The target is a DUF4911 domain-containing protein from Syntrophotalea acetylenica: MLDKRWYVVSRRDIGYLRFILESYDGLLFMRTVDAATGTIEVGFHPSRRQDALALLHALSDEVGLAPADPPRLTDPPVV

The starting binder is an antibody Fv: VH: QVQLQESGPGLVKPSETLSLTCSVSGGSISSGVWTWIRQPPGKGLEWVGYILYLGGTKYNPSLKSRITISVAPSKNHFSLELTSMTAADTAVYYCARLTFSGLDDSNYWGQGTLVTVSS VL: DIVMTQSPVSLPVTPGEPASISCNSSQSLVDSDGIRYLDWYLQKPGQSPKLMIYLASDRAFGVPDRFSGSGSGTDFTLKISRVEAEDVGVYYCMQWRKLPLTFGPGTRVDIK

Predicted structure:
């Protein structure tokens, strides 16, 4: 099972970020959730979590990597 | 202001190893794609390989196992070794920081250094 | 490898007139993310290459608005609406959709 994190980045940075993340063979798996908003999903194995998060942290200022909530599935009922 | 400068021998004998260093000043080696690109005299550009700050590397398969790129962040430079040099490797060698983005202060190229392979 | 080609090989221009350079790739440079992985560089005489256009159509910082890029798939174009003397040099397209990074053979723009 992959751990997953979601981020918002500029559309201009999606390709660069994917290019960078794929250069670390098998550490991170990226997909674009919504190209128009710049929402991406990043997956990594739990055994590699510390290394994966360290890389994401190191990139955060360069690419404006902003943490985001998981994609919405269903709104909770109003109480 | 960030500046990149290639250094190394301008003349290499056939079968010997080229060793080039790219020195970075006015900034530090951190994020970005730290890249070697070469240009044979009068010809086009060829990507050699790159290294990322945390050690990820990718090399041009046409040069196969002849390439080693390394980074020394504490010394603020990165280097290229290219083994088994031949006349086909004669080129101007550039080091560059690339982000594949046209934002201000995001891409830098060295001036290039000519390396000639001569018997 | 993605093979890049360019036309024309040489483009003599009169200052103030438009110029158009074509770049073709052997494979689509548009990935499933909708991004076009095509950049344009200018190498002025005696200088290292300089990024002019990135992501097919975005002007790099400081590049005049007389430069524009267009295209998708395998066919891309760089246009200069009114050529100036400082625009002389060799223009290269470069793809970064797949490794190895590959450049077009270049188009030489000269003042005639």
């Amino acid at each position: 099972m992959l751990d997953k994190r979601w981020y918002v980045v500029s559309r201009r940075d999606i390709g660069y970020l994917r290019f960078i993340l794929e250069s670390y063979d098998g550490l991170l798996f990226m997909r674009t959730v919504d190209a128009a908003t710049g929402t991406i999903e990043v997956g990594f194995h739990p055994s590699r979590r510390q290394d994966a998060l360290a890389l994401l942290h190191a990139l955060s200022d360069e690419v404006g990597l902003a943490p985001a909530d998981p994609p919405r599935l269903t709104d909770p009922p109003v109480v | 202001q960030v500046q990149l400068q290639e250094s190394g021998p301008g003349l290499v004998k056939p079968s010997e190893t080229l060793s080039l260093t790219c020195s970075v000043s006015g900034g530090s080696i951190s994020s970005g794609v730290w890249t070697w690109i070469r240009q044979p005299p009068g010809k086009g550009l060829e990507w050699v390989g790159y290294i990322l700050y945390l050690g990820g590397t990718k090399y041009n398969p046409s040069l196969k196992s002849r390439i080693t790129i390394s980074v020394a962040p504490s010394k603020n430079h990165f280097s290229l070794e290219l083994t088994s040099m031949t006349a086909a490797d004669t080129a101007v060698y550039y080091c560059a920081r690339l982000t594949f983005s046209g934002l201000d202060d995001s891409n830098y190229w060295g001036q290039g250094t000519l390396v000639t392979v001569s018997s | 490898d993605i093979v890049m080609t360019q036309s024309p090989v040489s483009l003599p221009v009169t200052p103030g007139e438009p110029a158009s350079i074509s770049c073709n790739s052997s494979q689509s440079l548009v990935d499933s993310d909708g991004i076009r992985y095509l950049d344009w560089y200018l190498q002025k005489p005696g200088q290292s290459p300089k990024l002019m256009i990135y992501l097919a159509s975005d002007r790099a910082f400081g590049v005049p608005d007389r430069f524009s890029g267009s295209g998708s798939g395998t066919d891309f174009t760089l246009k200069i609406s009114r050529v100036e003397a400082e625009d002389v040099g060799v223009y290269y397209c470069m793809q970064w959709r797949k490794l190895p990074l590959t450049f077009g053979p270049g188009t030489r723009v000269d003042i005639k």

The site is mostly helical. Heavy-chain loops cover target Tyr16, Phe19, Ile20, Ser23 and Tyr24 and reach Leu55 and Glu62, while the light chain gathers around target Gly15, Arg18 and Phe19. All structures and binding outcomes here are computed, not measured.

Numbering is sequential along each chain. Binder residues carry a heavy-chain or light-chain label, and unlabelled residues belong to the target. Each trial modifies the current lead, the best design so far.

## Trial 1

Heavy-chain L52F and L54T replace two leucines, the first lying against Ile20, Ser23 and Tyr24, the second against Tyr24 and Leu55. The binder ends up with far worse predicted binding. It cannot be placed reliably on the target, so contacts offer no explanation.

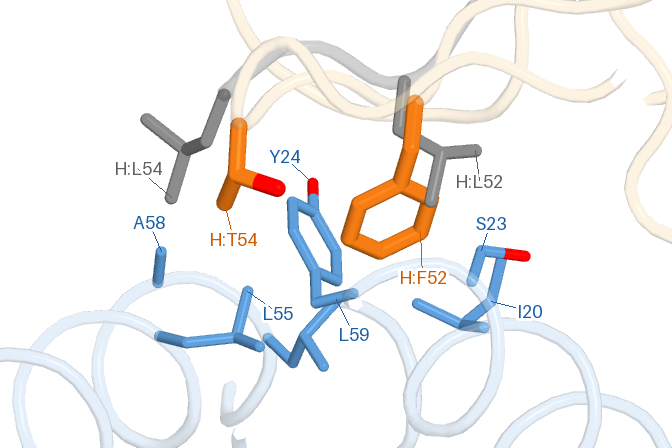
Heavy-chain L52F and L54T overlaid on the earlier pose near Ile20, Tyr24 and Leu55, with old side chains gray, new ones orange and target residues blue. Here and below, any dashes link polar atoms that lie close in one sampled model; the text goes by what most predictions agree on, which may be fewer bonds.

## Trial 2

Heavy-chain L54W alone enlarges the leucine touching Tyr24 and Leu55. This greatly weakens predicted binding. Again no dependable pose emerges; the indole may simply be too bulky.

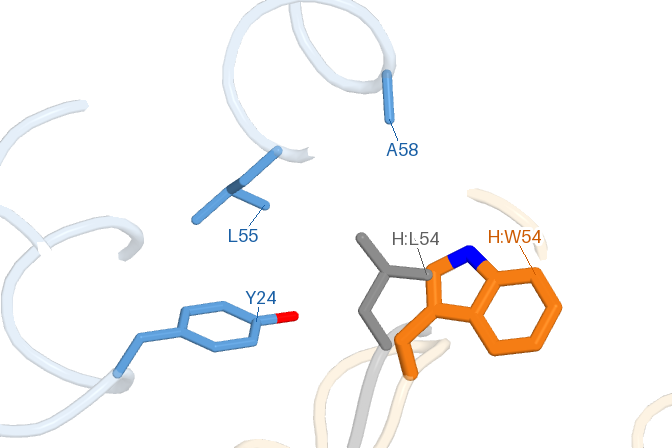
Heavy-chain L54W beside target Tyr24, Leu55 and Ala58.

## Trial 3

Heavy-chain S31A removes a hydroxyl from a residue resting on Glu62. Swapped into the current lead, it boosts modelled binding and is carried forward. Alanine keeps the same contact, so perhaps the hydroxyl costs desolvation without repaying it through a hydrogen bond.

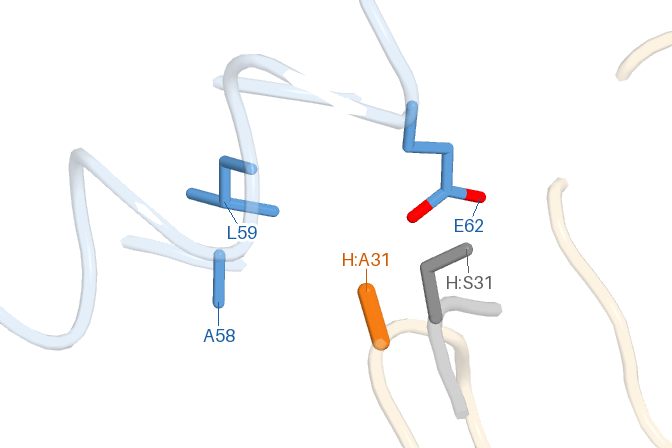
Heavy-chain S31A beside target Ala58, Leu59 and Glu62.

## Trial 4

Heavy-chain L54K alters the contact with Tyr24 and Leu55, and light-chain I35F the one with Ile14 and Gly15. The variant is predicted to associate far less readily. Lysine only grazes Tyr24, and phenylalanine turns to Arg11. Either loss of nonpolar packing could be responsible.

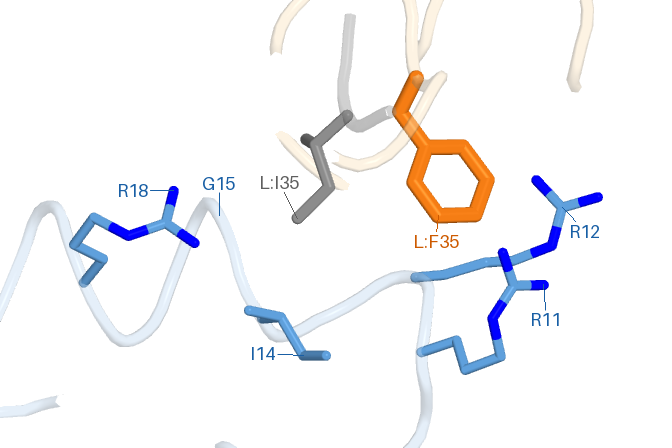
Light-chain I35F beside target Arg11, Ile14 and Gly15.

## Trial 5

Heavy-chain L52M replaces the leucine on Ile20, Ser23 and Tyr24, and heavy-chain G102S a glycine with no lasting contact. The pair helps predicted binding and joins the current lead.

Methionine keeps the leucine's partners, while serine touches Arg12 and hydrogen-bonds to Asp13 through both backbone and side chain. Heavy-chain Tyr53 also settles onto Ile20, Leu55 and Leu59. The new polar anchor and the repacking may both contribute, but neither change is tested alone.

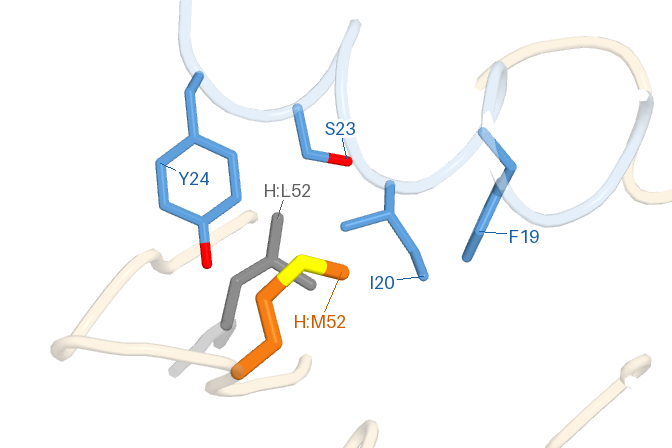
Heavy-chain L52M beside target Ile20, Ser23 and Tyr24.

## Trial 6

Heavy-chain T99S trims a methyl group from a threonine hydrogen-bonded to Glu62. The binder ends up binding worse in the prediction. Serine only skims Tyr16 and Glu62, suggesting that the branched side chain helps seat this loop.

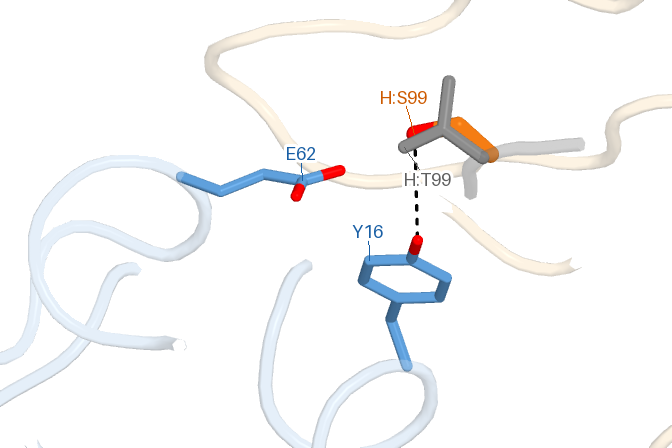
Heavy-chain T99S beside target Tyr16 and Glu62.

## Trial 7

Heavy-chain Y50M replaces a tyrosine that touches Phe19 and hydrogen-bonds to Ser23, and heavy-chain L103N a leucine on Val63. Together they improve predicted binding, and both are kept.

Methionine retains Phe19, while asparagine makes no persistent contact. Elsewhere, light-chain Tyr54 gains a hydrogen bond to Arg12 and light-chain Leu99 meets Phe19. Because the changed residues themselves lose contacts, the benefit may be indirect.

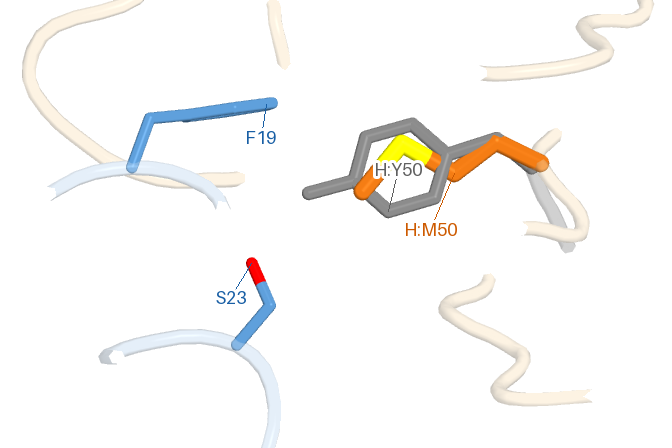
Heavy-chain Y50M beside target Phe19 and Ser23.

## Trial 8

Heavy-chain T99S, at a threonine now contacting Tyr16 and Glu62, accompanies light-chain D33E, at an aspartate bonded to Arg18 and Thr32. In the current lead, they impair computed binding. Glutamate preserves those bonds, and serine still hydrogen-bonds to Glu62 but loses the packing. The missing methyl is again a likely cause.

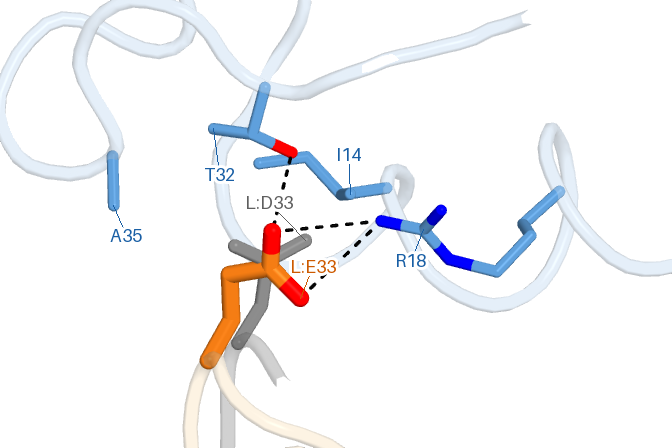
Light-chain D33E beside target Arg18 and Thr32.

## Trial 9

Heavy-chain Y53D replaces a tyrosine that hydrogen-bonds to Tyr16 and Glu62 and lies against Ile20, Leu55, Ala58 and Leu59. Light-chain I35F replaces the isoleucine on Ile14 and Gly15. The variant is expected to associate far less readily.

Aspartate keeps only a backbone hydrogen bond to Tyr24 and brings negative charge near Glu62, while phenylalanine touches Arg11 and Ile14. Lost packing and repulsion are plausible causes, though the light-chain change may share the blame.

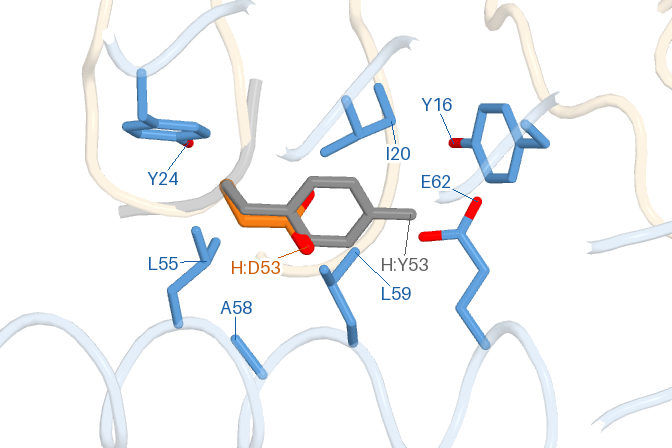
Heavy-chain Y53D beside target Tyr16, Ile20, Leu59 and Glu62.

## Trial 10

Heavy-chain F100R replaces a ring resting on Tyr16, and light-chain D33E lengthens the partner of Arg18 and Thr32. The pair has little effect on predicted binding and is not kept. Arginine still lies against Tyr16, and glutamate touches Thr32 without the Arg18 salt bridge. That bridge seems dispensable, unless the changes offset each other.

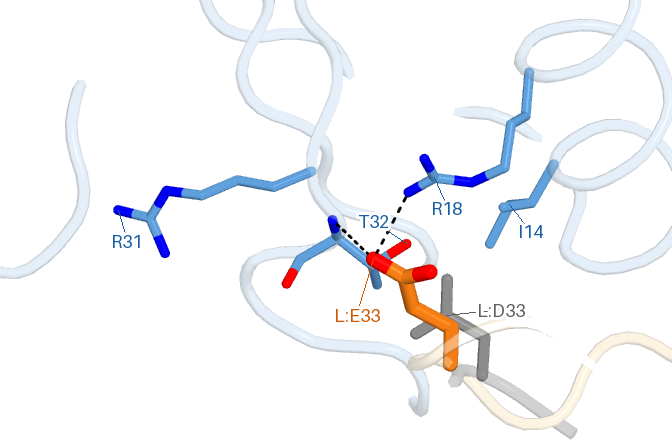
Light-chain D33E beside target Ile14, Arg18 and Thr32.

## Trial 11

Heavy-chain G56V adds a side chain where glycine hardly reaches Tyr24. The change is roughly binding-neutral in the model, so the current lead stands. Valine now rests on Tyr24, but small losses elsewhere may cancel the gain.

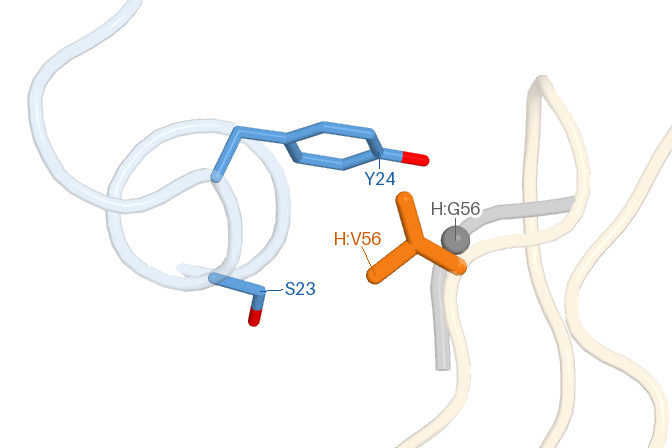
Heavy-chain G56V beside target Ser23 and Tyr24.

## Trial 12

Heavy-chain R97L replaces an arginine salt-bridged to Glu62, and heavy-chain F100Y adds a hydroxyl to the ring on Tyr16. Predicted binding ends up about as before, and neither is kept. Leucine makes no stable contact, while tyrosine stays on Tyr16. The other partners of Glu62 may make the bridge redundant.

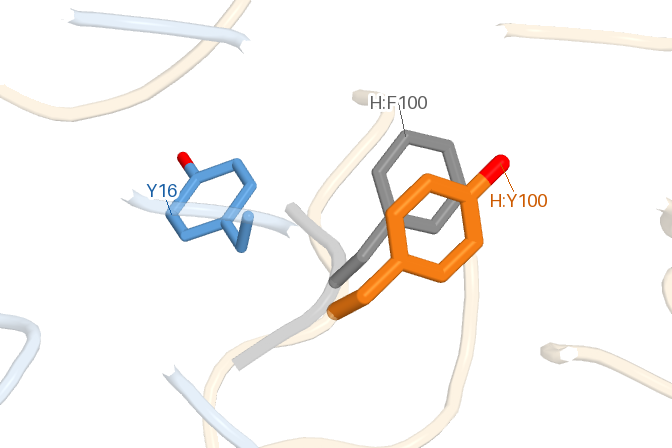
Heavy-chain F100Y beside target Tyr16.

## Trial 13

Heavy-chain Y53S and F100L replace the ring spanning Ile20, Leu55 and Leu59 and the ring on Tyr16, respectively. This weakens predicted binding. Both new residues only brush the target, and heavy-chain Arg97 and Thr99 lose their bonds to Glu62. The smaller side chains probably leave the interface underfilled.

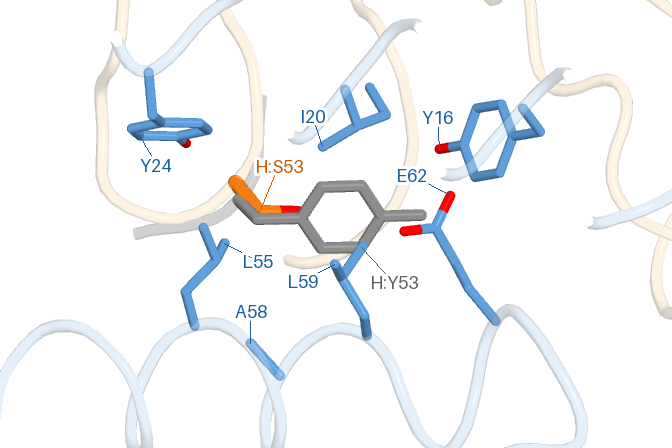
Heavy-chain Y53S beside target Ile20, Tyr24, Leu55 and Leu59.

## Trial 14

Heavy-chain S101G removes a serine loosely adjoining Asp13, Tyr16 and Glu62, and light-chain W96L replaces an indole covering Gly15, Tyr16 and Phe19. Swapped in, they impair modelled binding. The pose shifts, with glycine grazing Asp13 and leucine touching Tyr16 and making a backbone hydrogen bond to Arg18. Reduced coverage or a looser loop could explain it.

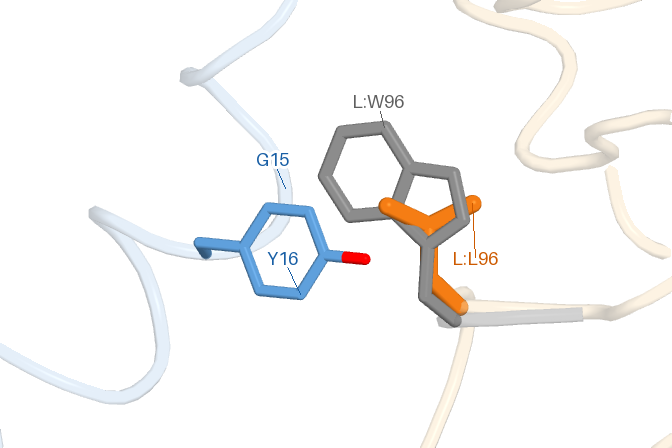
Light-chain W96L near target Gly15 and Tyr16, with the old binder overlaid on the new pose.

## Trial 15

Heavy-chain M50Y restores tyrosine where methionine meets Phe19, and heavy-chain M52I replaces the methionine on Ser23 and Tyr24. The variant is predicted to associate far less readily.

Tyrosine regains its Ser23 hydrogen bond and isoleucine adds Ile20, yet heavy-chain Tyr53 loses its bond to Tyr16 and its packing on Ile20 and Leu59. These stiffer side chains may gain local contacts by displacing a more valuable neighbour.

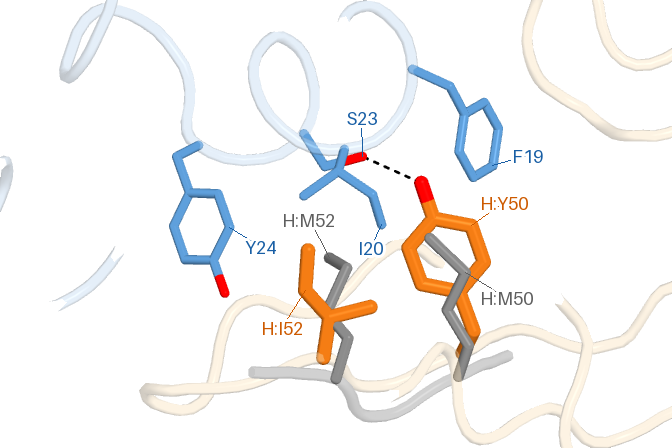
Heavy-chain M50Y and M52I beside target Phe19, Ile20, Ser23 and Tyr24.

## Trial 16

Heavy-chain K58E reverses the charge of a lysine bonded to Asp25 and the Ser23 backbone, and heavy-chain F100I replaces the ring on Tyr16. The pair severely hinders predicted binding. In a shifted pose, glutamate scarcely reaches Phe19 and Ser23, while isoleucine contacts Asp13, Tyr16, Ile20 and Val63. Losing the attraction to Asp25 may unseat the binder, although neither change is isolated.

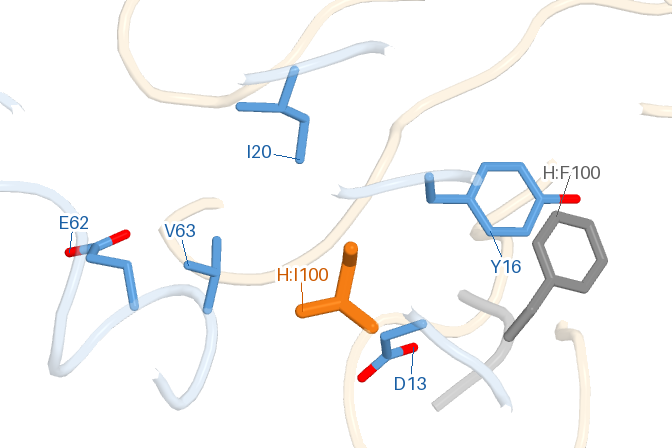
Heavy-chain F100I near target Asp13, Tyr16, Ile20 and Val63, with the old binder overlaid on the new pose.

## Trial 17

Heavy-chain S101A alters the serine loosely adjoining Asp13, Tyr16 and Glu62, and heavy-chain S102D the one hydrogen-bonded to Asp13. Computed binding ends up about the same, leaving the current lead in place. Alanine remains peripheral. Aspartate keeps the backbone bond and touches Ser10 and Arg12, perhaps balancing repulsion from Asp13.

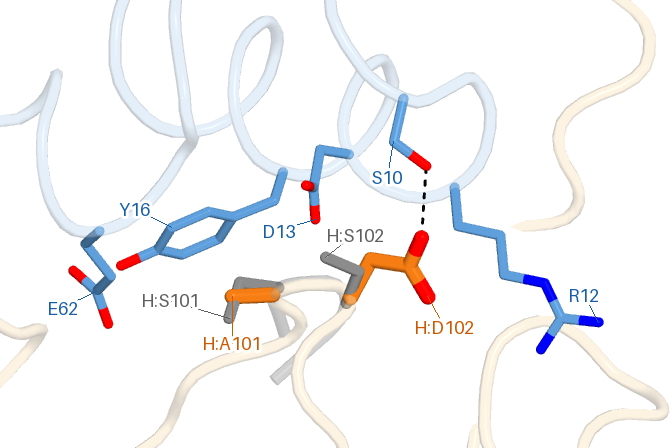
Heavy-chain S101A and S102D beside target Ser10, Arg12, Asp13 and Tyr16.

## Trial 18

Heavy-chain Y53L replaces the tyrosine linking Tyr16, Glu62 and the nonpolar patch around Leu55, and light-chain L55I a leucine just brushing Arg12. This greatly weakens predicted binding.

Isoleucine stays marginal. The new leucine retains Leu55, Ala58 and Leu59 but loses Ile20 and the hydrogen bonds to Tyr16 and Glu62, suggesting that hydrophobicity alone cannot replace tyrosine's reach and hydroxyl.

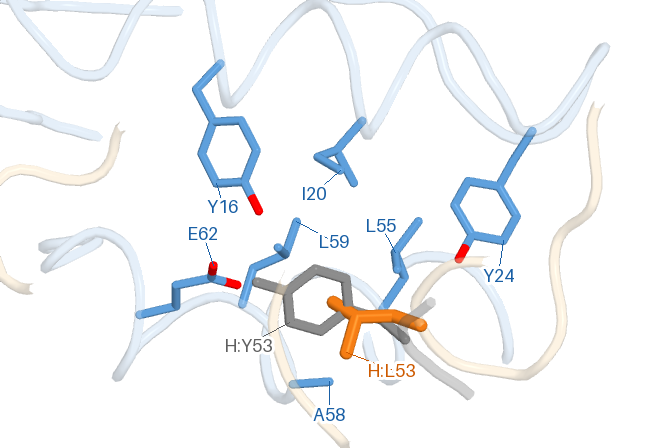
Heavy-chain Y53L beside target Tyr16, Ile20, Leu55 and Glu62.

## The resulting design

The best design comes from trial 7 and carries heavy-chain S31A, Y50M, L52M, G102S and L103N. It is predicted to bind far better than the start, with a confidently modelled interface.

Its sequence is: VH: QVQLQESGPGLVKPSETLSLTCSVSGGSISAGVWTWIRQPPGKGLEWVGMIMYLGGTKYNPSLKSRITISVAPSKNHFSLELTSMTAADTAVYYCARLTFSSNDDSNYWGQGTLVTVSS VL: DIVMTQSPVSLPVTPGEPASISCNSSQSLVDSDGIRYLDWYLQKPGQSPKLMIYLASDRAFGVPDRFSGSGSGTDFTLKISRVEAEDVGVYYCMQWRKLPLTFGPGTRVDIK

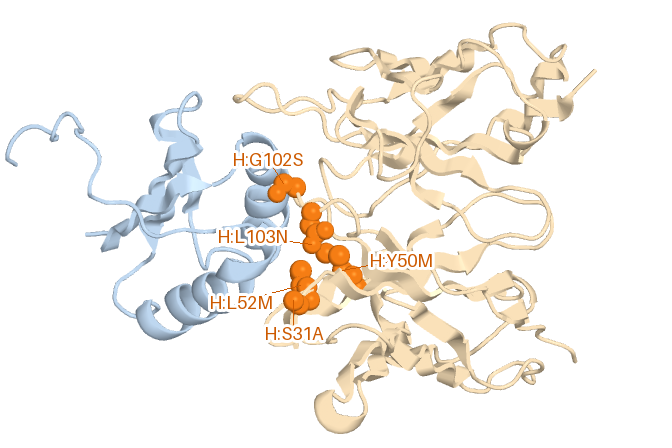
The whole final complex, with the target pale blue, the binder pale orange and the changed side chains as orange spheres.

## What the target wants

The predictions favor tyrosine at heavy-chain 53, its ring covering the nonpolar patch between helices and its hydroxyl reaching Tyr16 and Glu62. Around it, they favor leucine at heavy-chain 54, flexible methionines at heavy-chain 50 and 52, and alanine at heavy-chain 31, although each methionine arrives with a second change. Heavy-chain Thr99 supplies branched packing, and light-chain Trp96 broad cover over Gly15, Tyr16 and Phe19.

At the rim, the favored design pairs heavy-chain Lys58 with Asp25, heavy-chain Ser102 with Asp13, and light-chain Asp31 and Asp33 with Arg18. Heavy-chain 56, 97 and 100 appear to tolerate some variation.

The predictions argue against tryptophan at heavy-chain 54 and serine at heavy-chain 99. On the evidence of paired changes, they also disfavor shrinking heavy-chain Tyr53 or light-chain Trp96, making heavy-chain 54 polar or 58 acidic, and placing phenylalanine at light-chain 35. Extra local contacts appear to be a poor trade when they pull heavy-chain Tyr53 out of place.